The target was the acyl-CoA thioesterase YbgC from Alphaproteobacteria.

Target sequence: MKFLDGQILDNSHIYSLRVHYEDTDIGGIVYHTKYLNFIERARSSLIRLLGFPAEKFLKLNQSIVVKNINISWYSPCSLGDCIFVKTNLIELKNASLYLQQVIFNEENNKKLASADVKLCFVNENMKVIKLPEKFSYVLKTNLPN

Starting minibinder, 63 residues: GTFTLKAEVTQPNGSKYPVEAEMDTDKDLADYSLHLNIDFDYKLDEDGKPKVKASASLTKKKN

Computed backbone of the complex, before any changes:
Amino acid sequence: MKFLDGQILDNSHIYSLRVHYEDTDIGGIVYHTKYLNFIERARSSLIRLLGFPAEKFLKLNQSIVVKNINISWYSPCSLGDCIFVKTNLIELKNASLYLQQVIFNEENNKKLASADVKLCFVNENMKVIKLPEKFSYVLKTNLPN
Amino acid sequence: GTFTLKAEVTQPNGSKYPVEAEMDTDKDLADYSLHLNIDFDYKLDEDGKPKVKASASLTKKKN
């Protein structure tokens, strides 16, 4: 059995990936903007792992959307590196949640980037609506702050 | 020189939003940490799209 959607360890979600050519510039260095894709996949994987795959929300014309990202880059990573995204729940509100996501190089534990992400739950008209109670419960139970 | 960040943010509903930030890069990026803020305003415009703002900055590394 594979942990395709990552795993929860010590109140954090861990999502691992390998850097491939598509992630890098001509010199083999990961594009800054690719880190946004890495953390997005980590968030999507976490939510799926908790039992709420995106296609379920899509059928209800609902979605969890990014309201704000603050990201800082500290050190580069390169083709062939193994990295992981560590996600922590900072705050959970009725219709929104705040995450911290930090990216590390797995081989030397060097911090590569850090992001603060604000998310909200919306309907088809992009109006903020209350998070499902089951989702809020499962999130808080698995990622206690 | 000019340092430009061009990205595409995909929202869970499949919508894709181009994001661009630009700044002067006369500085050696090895000595600086890059920061980016991206903000989405979901009060939809006339095209039915949210407004996206992005800004970038640099701070000098201490080591």

All structures described here, and every gain, loss or neutral effect, were computed rather than measured.

Trial 1 introduced K6G into the binder's first strand. For this variant, predicted affinity relative to the starting design stayed level. Both lysine and glycine only grazed target T33, which suggested that the side chain contributed little to the interface. The starting sequence remained the working design.

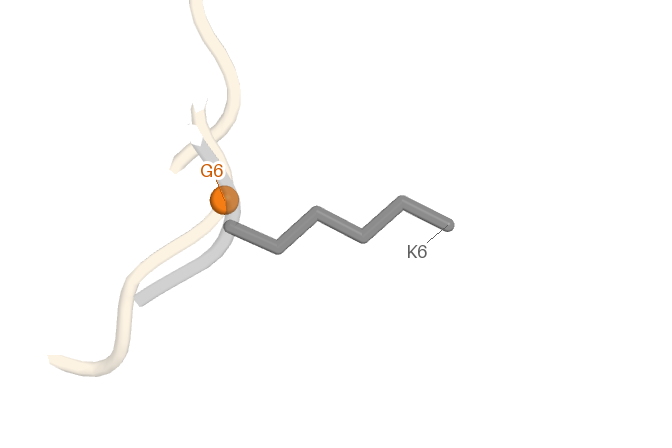
K6G, with the old side chain in gray and the new in orange; target residues, blue in close-ups, were too distant to be drawn here. Only one of the repeated predictions is pictured each time, with dashes for its possible hydrogen bonds; only those that persist from model to model count as bonds in the text.

Trial 2 combined K6R with F40E in the third strand. With the working design as the baseline, the pair lowered predicted affinity and was not kept. R6 stayed at the margin of the interface. Binder F40 had rested against target V66 and K67 and formed backbone hydrogen bonds with K67, whereas E40 lay against target M126. The pose shifted, and binder L34 exchanged its backbone partner, target W73, for I71. Replacing an aromatic ring with a charge beside a nonpolar surface plausibly upset the strand pairing, although F40E was not tested alone.

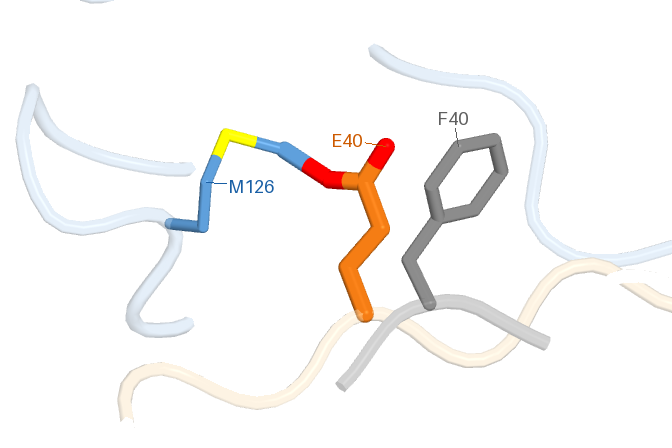
F40E and target M126, with the earlier binder superimposed on the new pose.

Trial 3 made Q11D in the first strand and L29D in a loop. Given these changes, modelled binding dropped, and both were discarded. Binder Q11 had lain against target V65 and hydrogen-bonded to the backbone of V66. Aspartate, which is shorter and lacks the amide donor, only brushed target M126, and binder Y42 also lost contact with target K67. Binder position 29 had no consistent target contact in either form, though an effect on the fold could not be excluded.

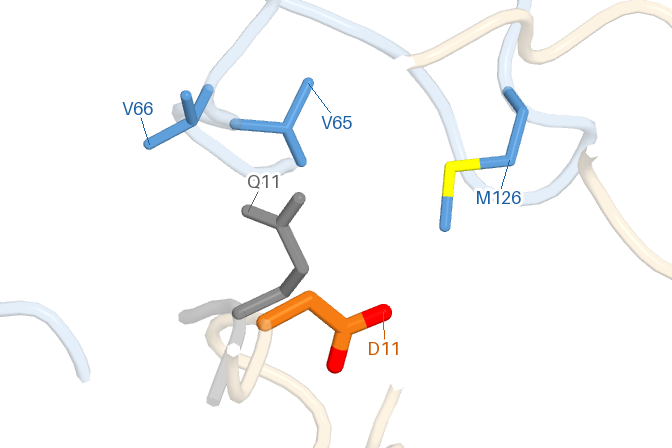
Q11D with target V65, V66 and M126.

Trial 4 paired L36Y in the binder's third strand with K61I near its C-terminus. The variant's predicted engagement with the target faded, so the working design stood. Binder Y36 kept the backbone hydrogen bond to target I71 and the contact with W73, but no longer fitted against I71 as leucine had. Binder I61 lost the hydrogen bond that lysine had made to the backbone of target Y74. Either loss could have contributed.

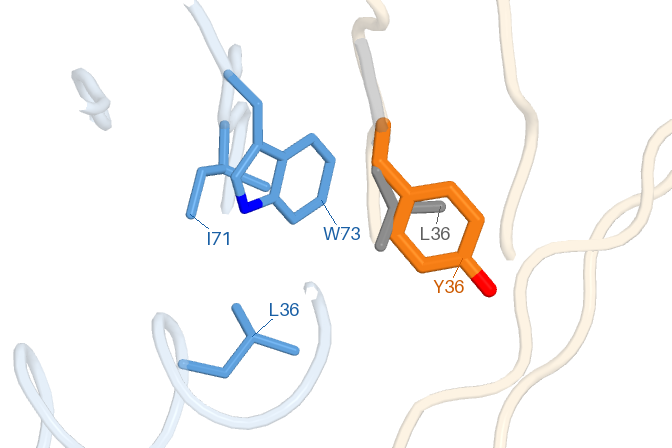
Binder L36Y with target L36, I71 and W73.

Trial 5 combined I38N in the third strand with Y42L in the following loop. The computed result read as a large loss in affinity, and the variant was rejected. Binder I38 had contacted target L36 while its backbone bonded to N68 and I69, and binder Y42 had covered target V65, V66, K67 and M126. The variant could not be placed reliably on the target, so its contacts could not be compared. Loss of nonpolar surface was a possible cause, but this trial did not separate the changes.

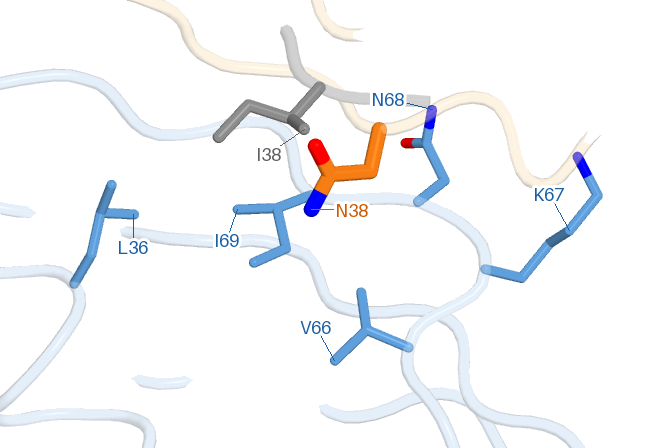
I38N, with the variant superimposed on the earlier pose beside target L36, V66, K67, N68 and I69.

Trial 6 introduced A7Q in the first strand and L34F in the third. According to the structural model, the pair decreased binding, and it was not retained. Binder Q7 kept alanine's contact with target T33, reached target L36 and added hydrogen bonds to target T33 and N37. Binder F34, like leucine, sat against target H32 and W73 and paired with the W73 backbone. The contacts did not explain the decline.

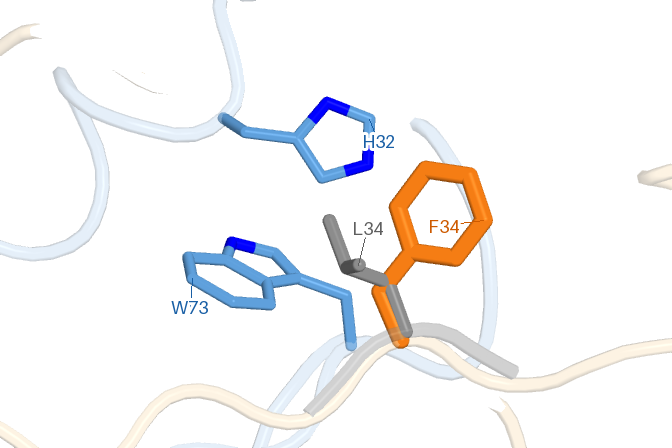
L34F with target H32 and W73.

Trial 7 made E8D in the first strand and N13I in the adjoining loop. For this variant, predicted affinity relative to the working design held level, and neither change was adopted. Either acid at binder position 8 only skimmed target N37. Binder I13 traded a marginal contact with target S63 for a nonpolar one with M126, while binder K61 lost its bond to target Y74. These differences were apparently small or offsetting.

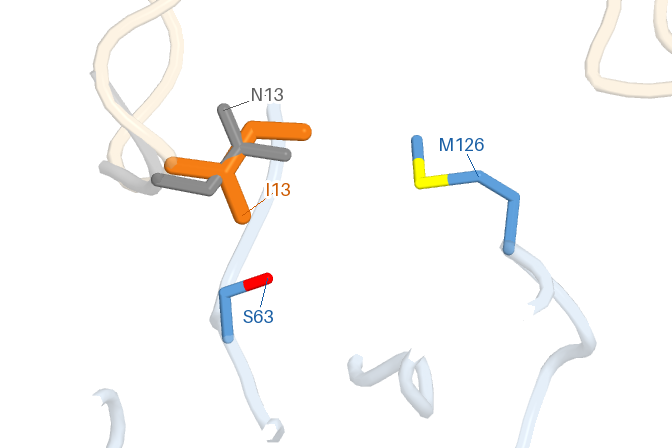
N13I with target S63 and M126.

Trial 8 combined Q11F and F40Q. Against the working design, they lowered predicted affinity and were set aside. Binder F11 contacted target M126 in place of V65 and could not make glutamine's hydrogen bond to the V66 backbone. Binder Q40 bonded to that backbone and preserved the pairing with target K67, but lacked the ring's close fit against V66 and K67. The new polar contacts, including a backbone bond from binder K6 to target T33, seemed not to compensate.

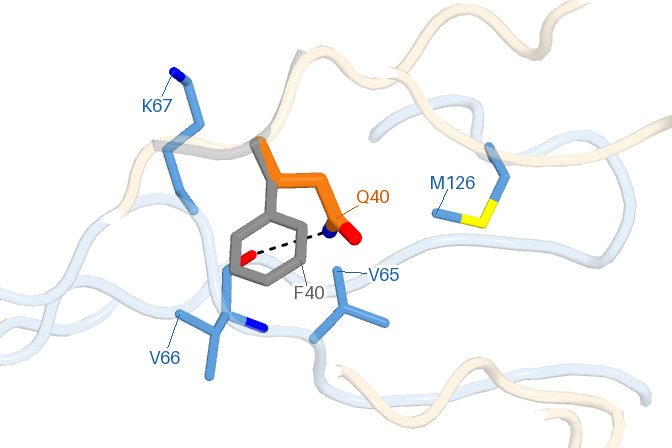
F40Q with target V65, V66, K67 and M126.

Trial 9 made L5I in the first strand and L44I in a loop. With these changes, modelled binding stayed level, and the working design was unaltered. Binder position 5 gave up its contact with target H32 and merely brushed T33, while position 44 disengaged from target M126. Both leucine contacts therefore appeared dispensable.

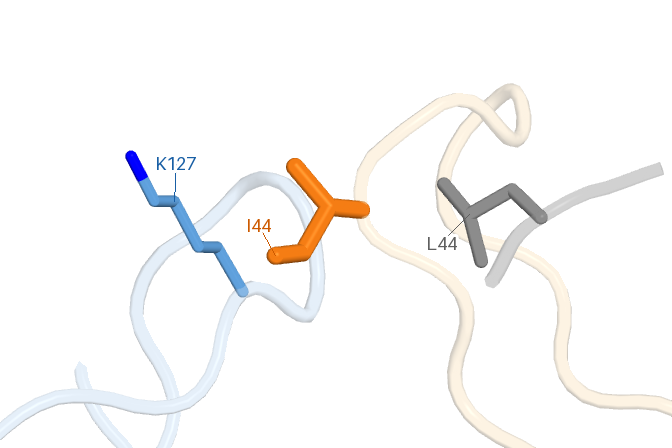
L44I and target K127, with the earlier binder superimposed on the new pose.

Trial 10 introduced the loop changes P12T and Y42L. The variant's predicted engagement with the target intensified, and it became the working design. Binder P12 had rested on target I64 and V65. Threonine kept the I64 contact and added a hydrogen bond to its backbone, which proline has no donor to make. Binder L42 retained target V65 and K67 but gave up tyrosine's contacts with V66 and M126. The new hydrogen bond was thus the more plausible source of the gain. The presence of L42 in this design also pointed to I38N as the main liability in trial 5.

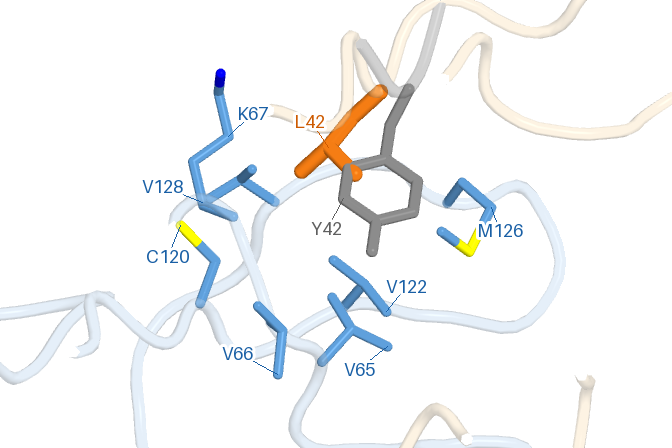
Y42L with target V65, V66, K67, C120, V122, M126 and V128.

Trial 11 placed L36Y and I38Y in the binder's third strand. The prediction pointed to a large loss in affinity, and neither was kept. The backbone hydrogen bonds at both positions persisted, and binder Y38 still touched target L36. However, binder Y36 again lost the close fit against target I71, and binder L42 lost target V65. The bulky, partly polar rings probably suited this surface less well than branched aliphatic side chains.

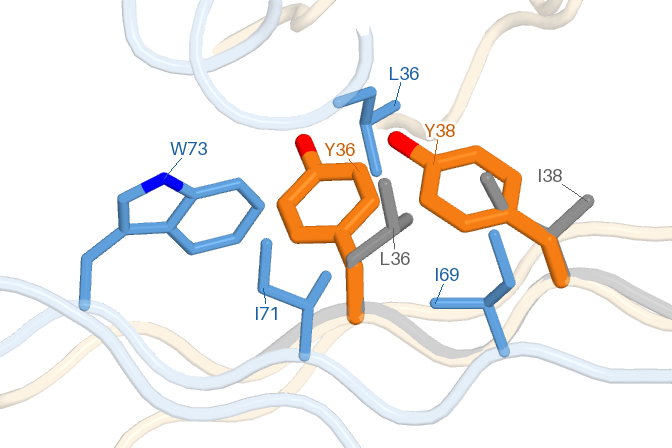
Binder I38Y and L36Y with target L36, I69, I71 and W73.

Trial 12 tested the reversion L42Y alone. In the structural model, it left binding essentially unaffected, so L42 stayed. Tyrosine regained target V66 and M126 and the hydrogen bond to the V66 backbone. Elsewhere, binder N13 met target S63, and binder K61 lost its bond to target Y74. Because leucine and tyrosine performed alike, the gain in trial 10 was best attributed to P12T.

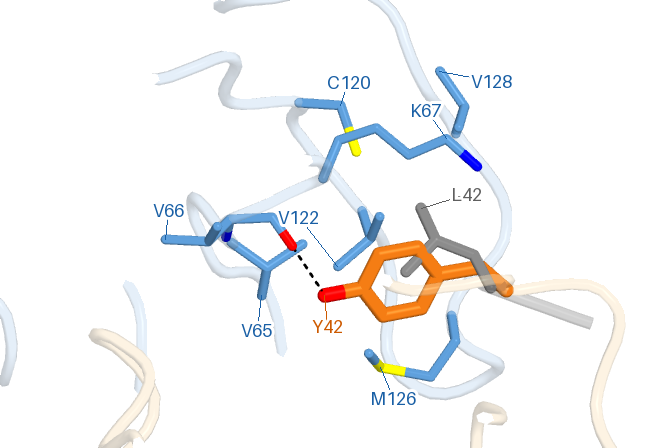
L42Y with target V65, V66, K67, C120, V122, M126 and V128.

Trial 13 tested F40W. For this variant, computed affinity stayed level with the working design, which kept F40. Tryptophan preserved the backbone pairing with target K67 and lay against V66 and I69 instead of V66 and K67. Alongside the declines of the variants carrying E40 or Q40, this suggested that the site preferred a large nonpolar side chain and accepted either ring.

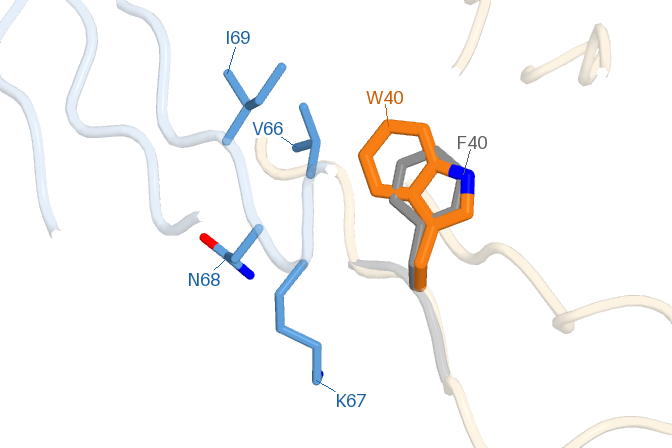
F40W with target V66, K67, N68 and I69.

Trial 14 tested L44K. The change kept predicted affinity at the working design's baseline and was not carried forward. Lysine made no lasting target contact, but binder L42 picked up the contact with target M126 that L44 had held. As in trial 9, this loop position appeared to matter little.

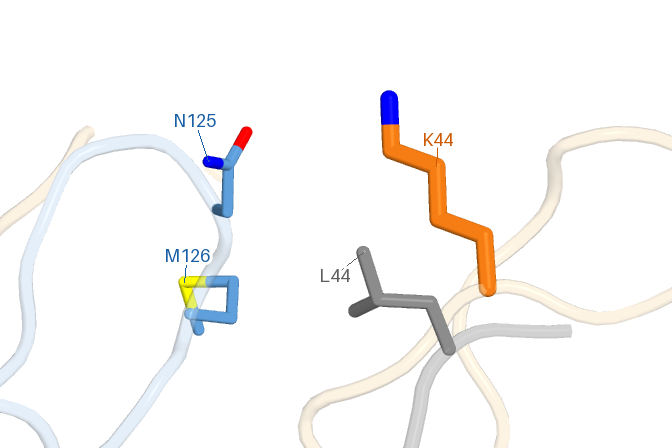
L44K with target N125 and M126.

Trial 15 combined L34M and L36H in the binder. Given this pair, modelled binding dropped sharply, and the variant was discarded. Both residues kept their backbone pairing, but M34 lost its side-chain contact with target W73, and H36 lost that with target I71. Although the individual effects were not resolved, the result suggested that strand pairing needed the support of well-fitted nonpolar side chains.

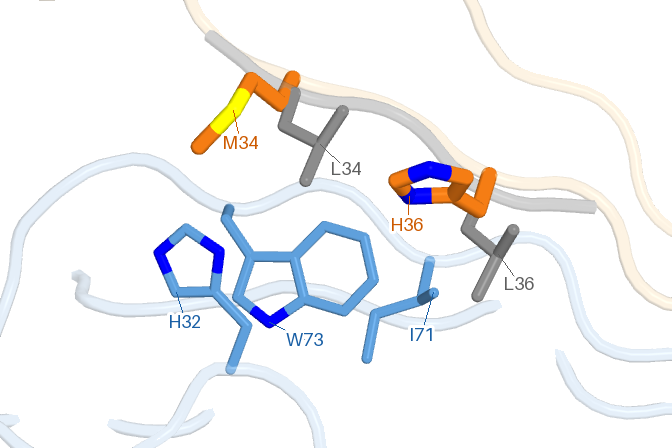
Binder L36H and L34M with target H32, I71 and W73.

Trial 16 introduced S33I in the third strand. The variant's predicted engagement with the target strengthened, and I33 entered the working design. Serine had only skirted target W73 and Y74, whereas isoleucine settled against Y74. Covering part of that aromatic residue probably extended the nonpolar interface enough to outweigh the looser fit of binder H35 against target S72.

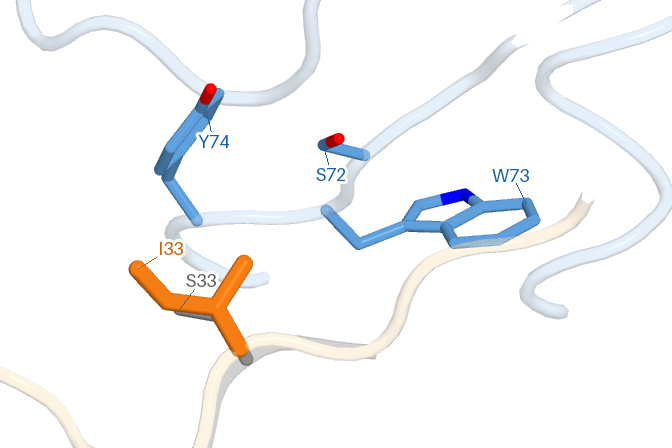
S33I with target S72, W73 and Y74.

Trial 17 paired T12M with A56L in the fourth strand. The computed result indicated a gain in affinity, and both changes were carried forward. Binder M12 gave up threonine's hydrogen bond but stayed against target I64 and reached R43 on a target helix. Binder K61 lost its bond to target Y74. The long, flexible methionine may have buried more surface than threonine could. Neither A56 nor L56 held a target contact, but leucine could have influenced the binder's fold, so the gain could not be assigned to M12 alone.

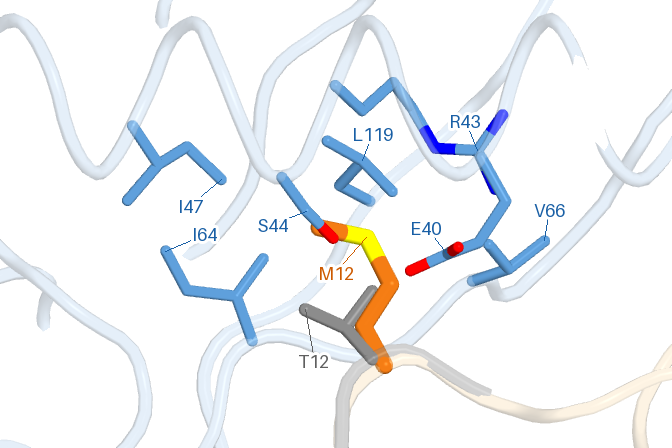
T12M with target E40, R43, S44, I47, I64, V66 and L119.

Trial 18 applied L42Y to this new background. According to the structural model, binding was about the same, and L42 was retained. Leucine had contacted target V65, K67 and C120. Tyrosine exchanged C120 for V66 and M126 and bonded to the V66 backbone, while binder N13 gained target S63. As in trial 12, the broader contact brought no clear predicted benefit.

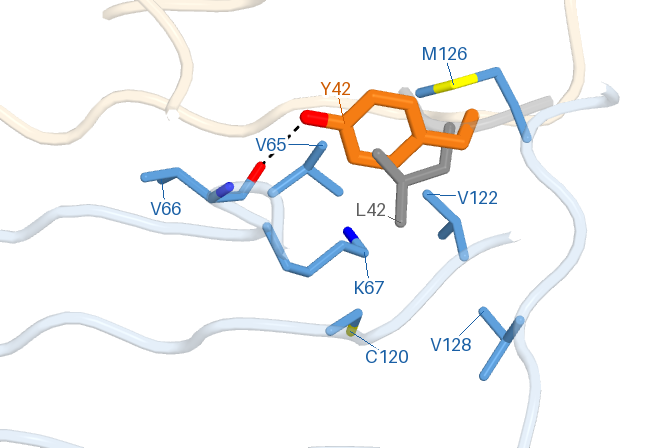
L42Y with target V65, V66, K67, C120, V122, M126 and V128.

The best design overall came from trial 17 and differed from the start by P12M, S33I, Y42L and A56L. Its predicted binding was far better than that of the starting design, and its interface was modelled with confidence.

Final sequence: GTFTLKAEVTQMNGSKYPVEAEMDTDKDLADYILHLNIDFDLKLDEDGKPKVKASLSLTKKKN

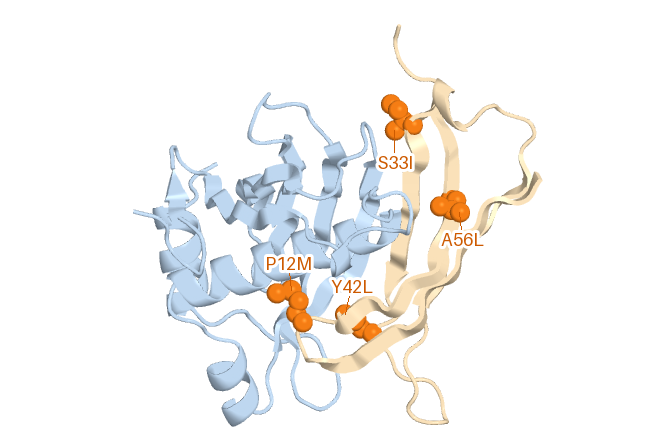
The final complex, with the target in pale blue, the binder in pale orange and the side chains that differ from the start as orange spheres.

Overall, the predictions favored a binder strand paired with the target strand running from K67 to W73. Binder positions 34, 36, 38 and 40 carried this pairing, through backbone hydrogen bonds to target W73, I71, I69 and K67, respectively. The preferred side chains were leucine at 34 and 36, isoleucine at 38, and phenylalanine or tryptophan at 40. Between them, binder H35 bonded to target S72, binder N37 bonded to target N68 and N70, and binder D39 formed a salt bridge with target K67, although these polar positions were never varied.

Around that strand, the predictions favored isoleucine at binder position 33, against target Y74, and glutamine at 11, bonded to the target V66 backbone. At binder position 12, beside target I64, threonine was preferred to proline, and methionine together with L56 did better still. Position 42 accepted leucine or tyrosine, and positions 6 and 44 appeared tolerant. Disfavored variants placed polar or charged residues at binder positions 38 or 40, rings at 36 or 38, phenylalanine or methionine at 34, or aspartate or phenylalanine at 11, though each of these was tested only alongside another change.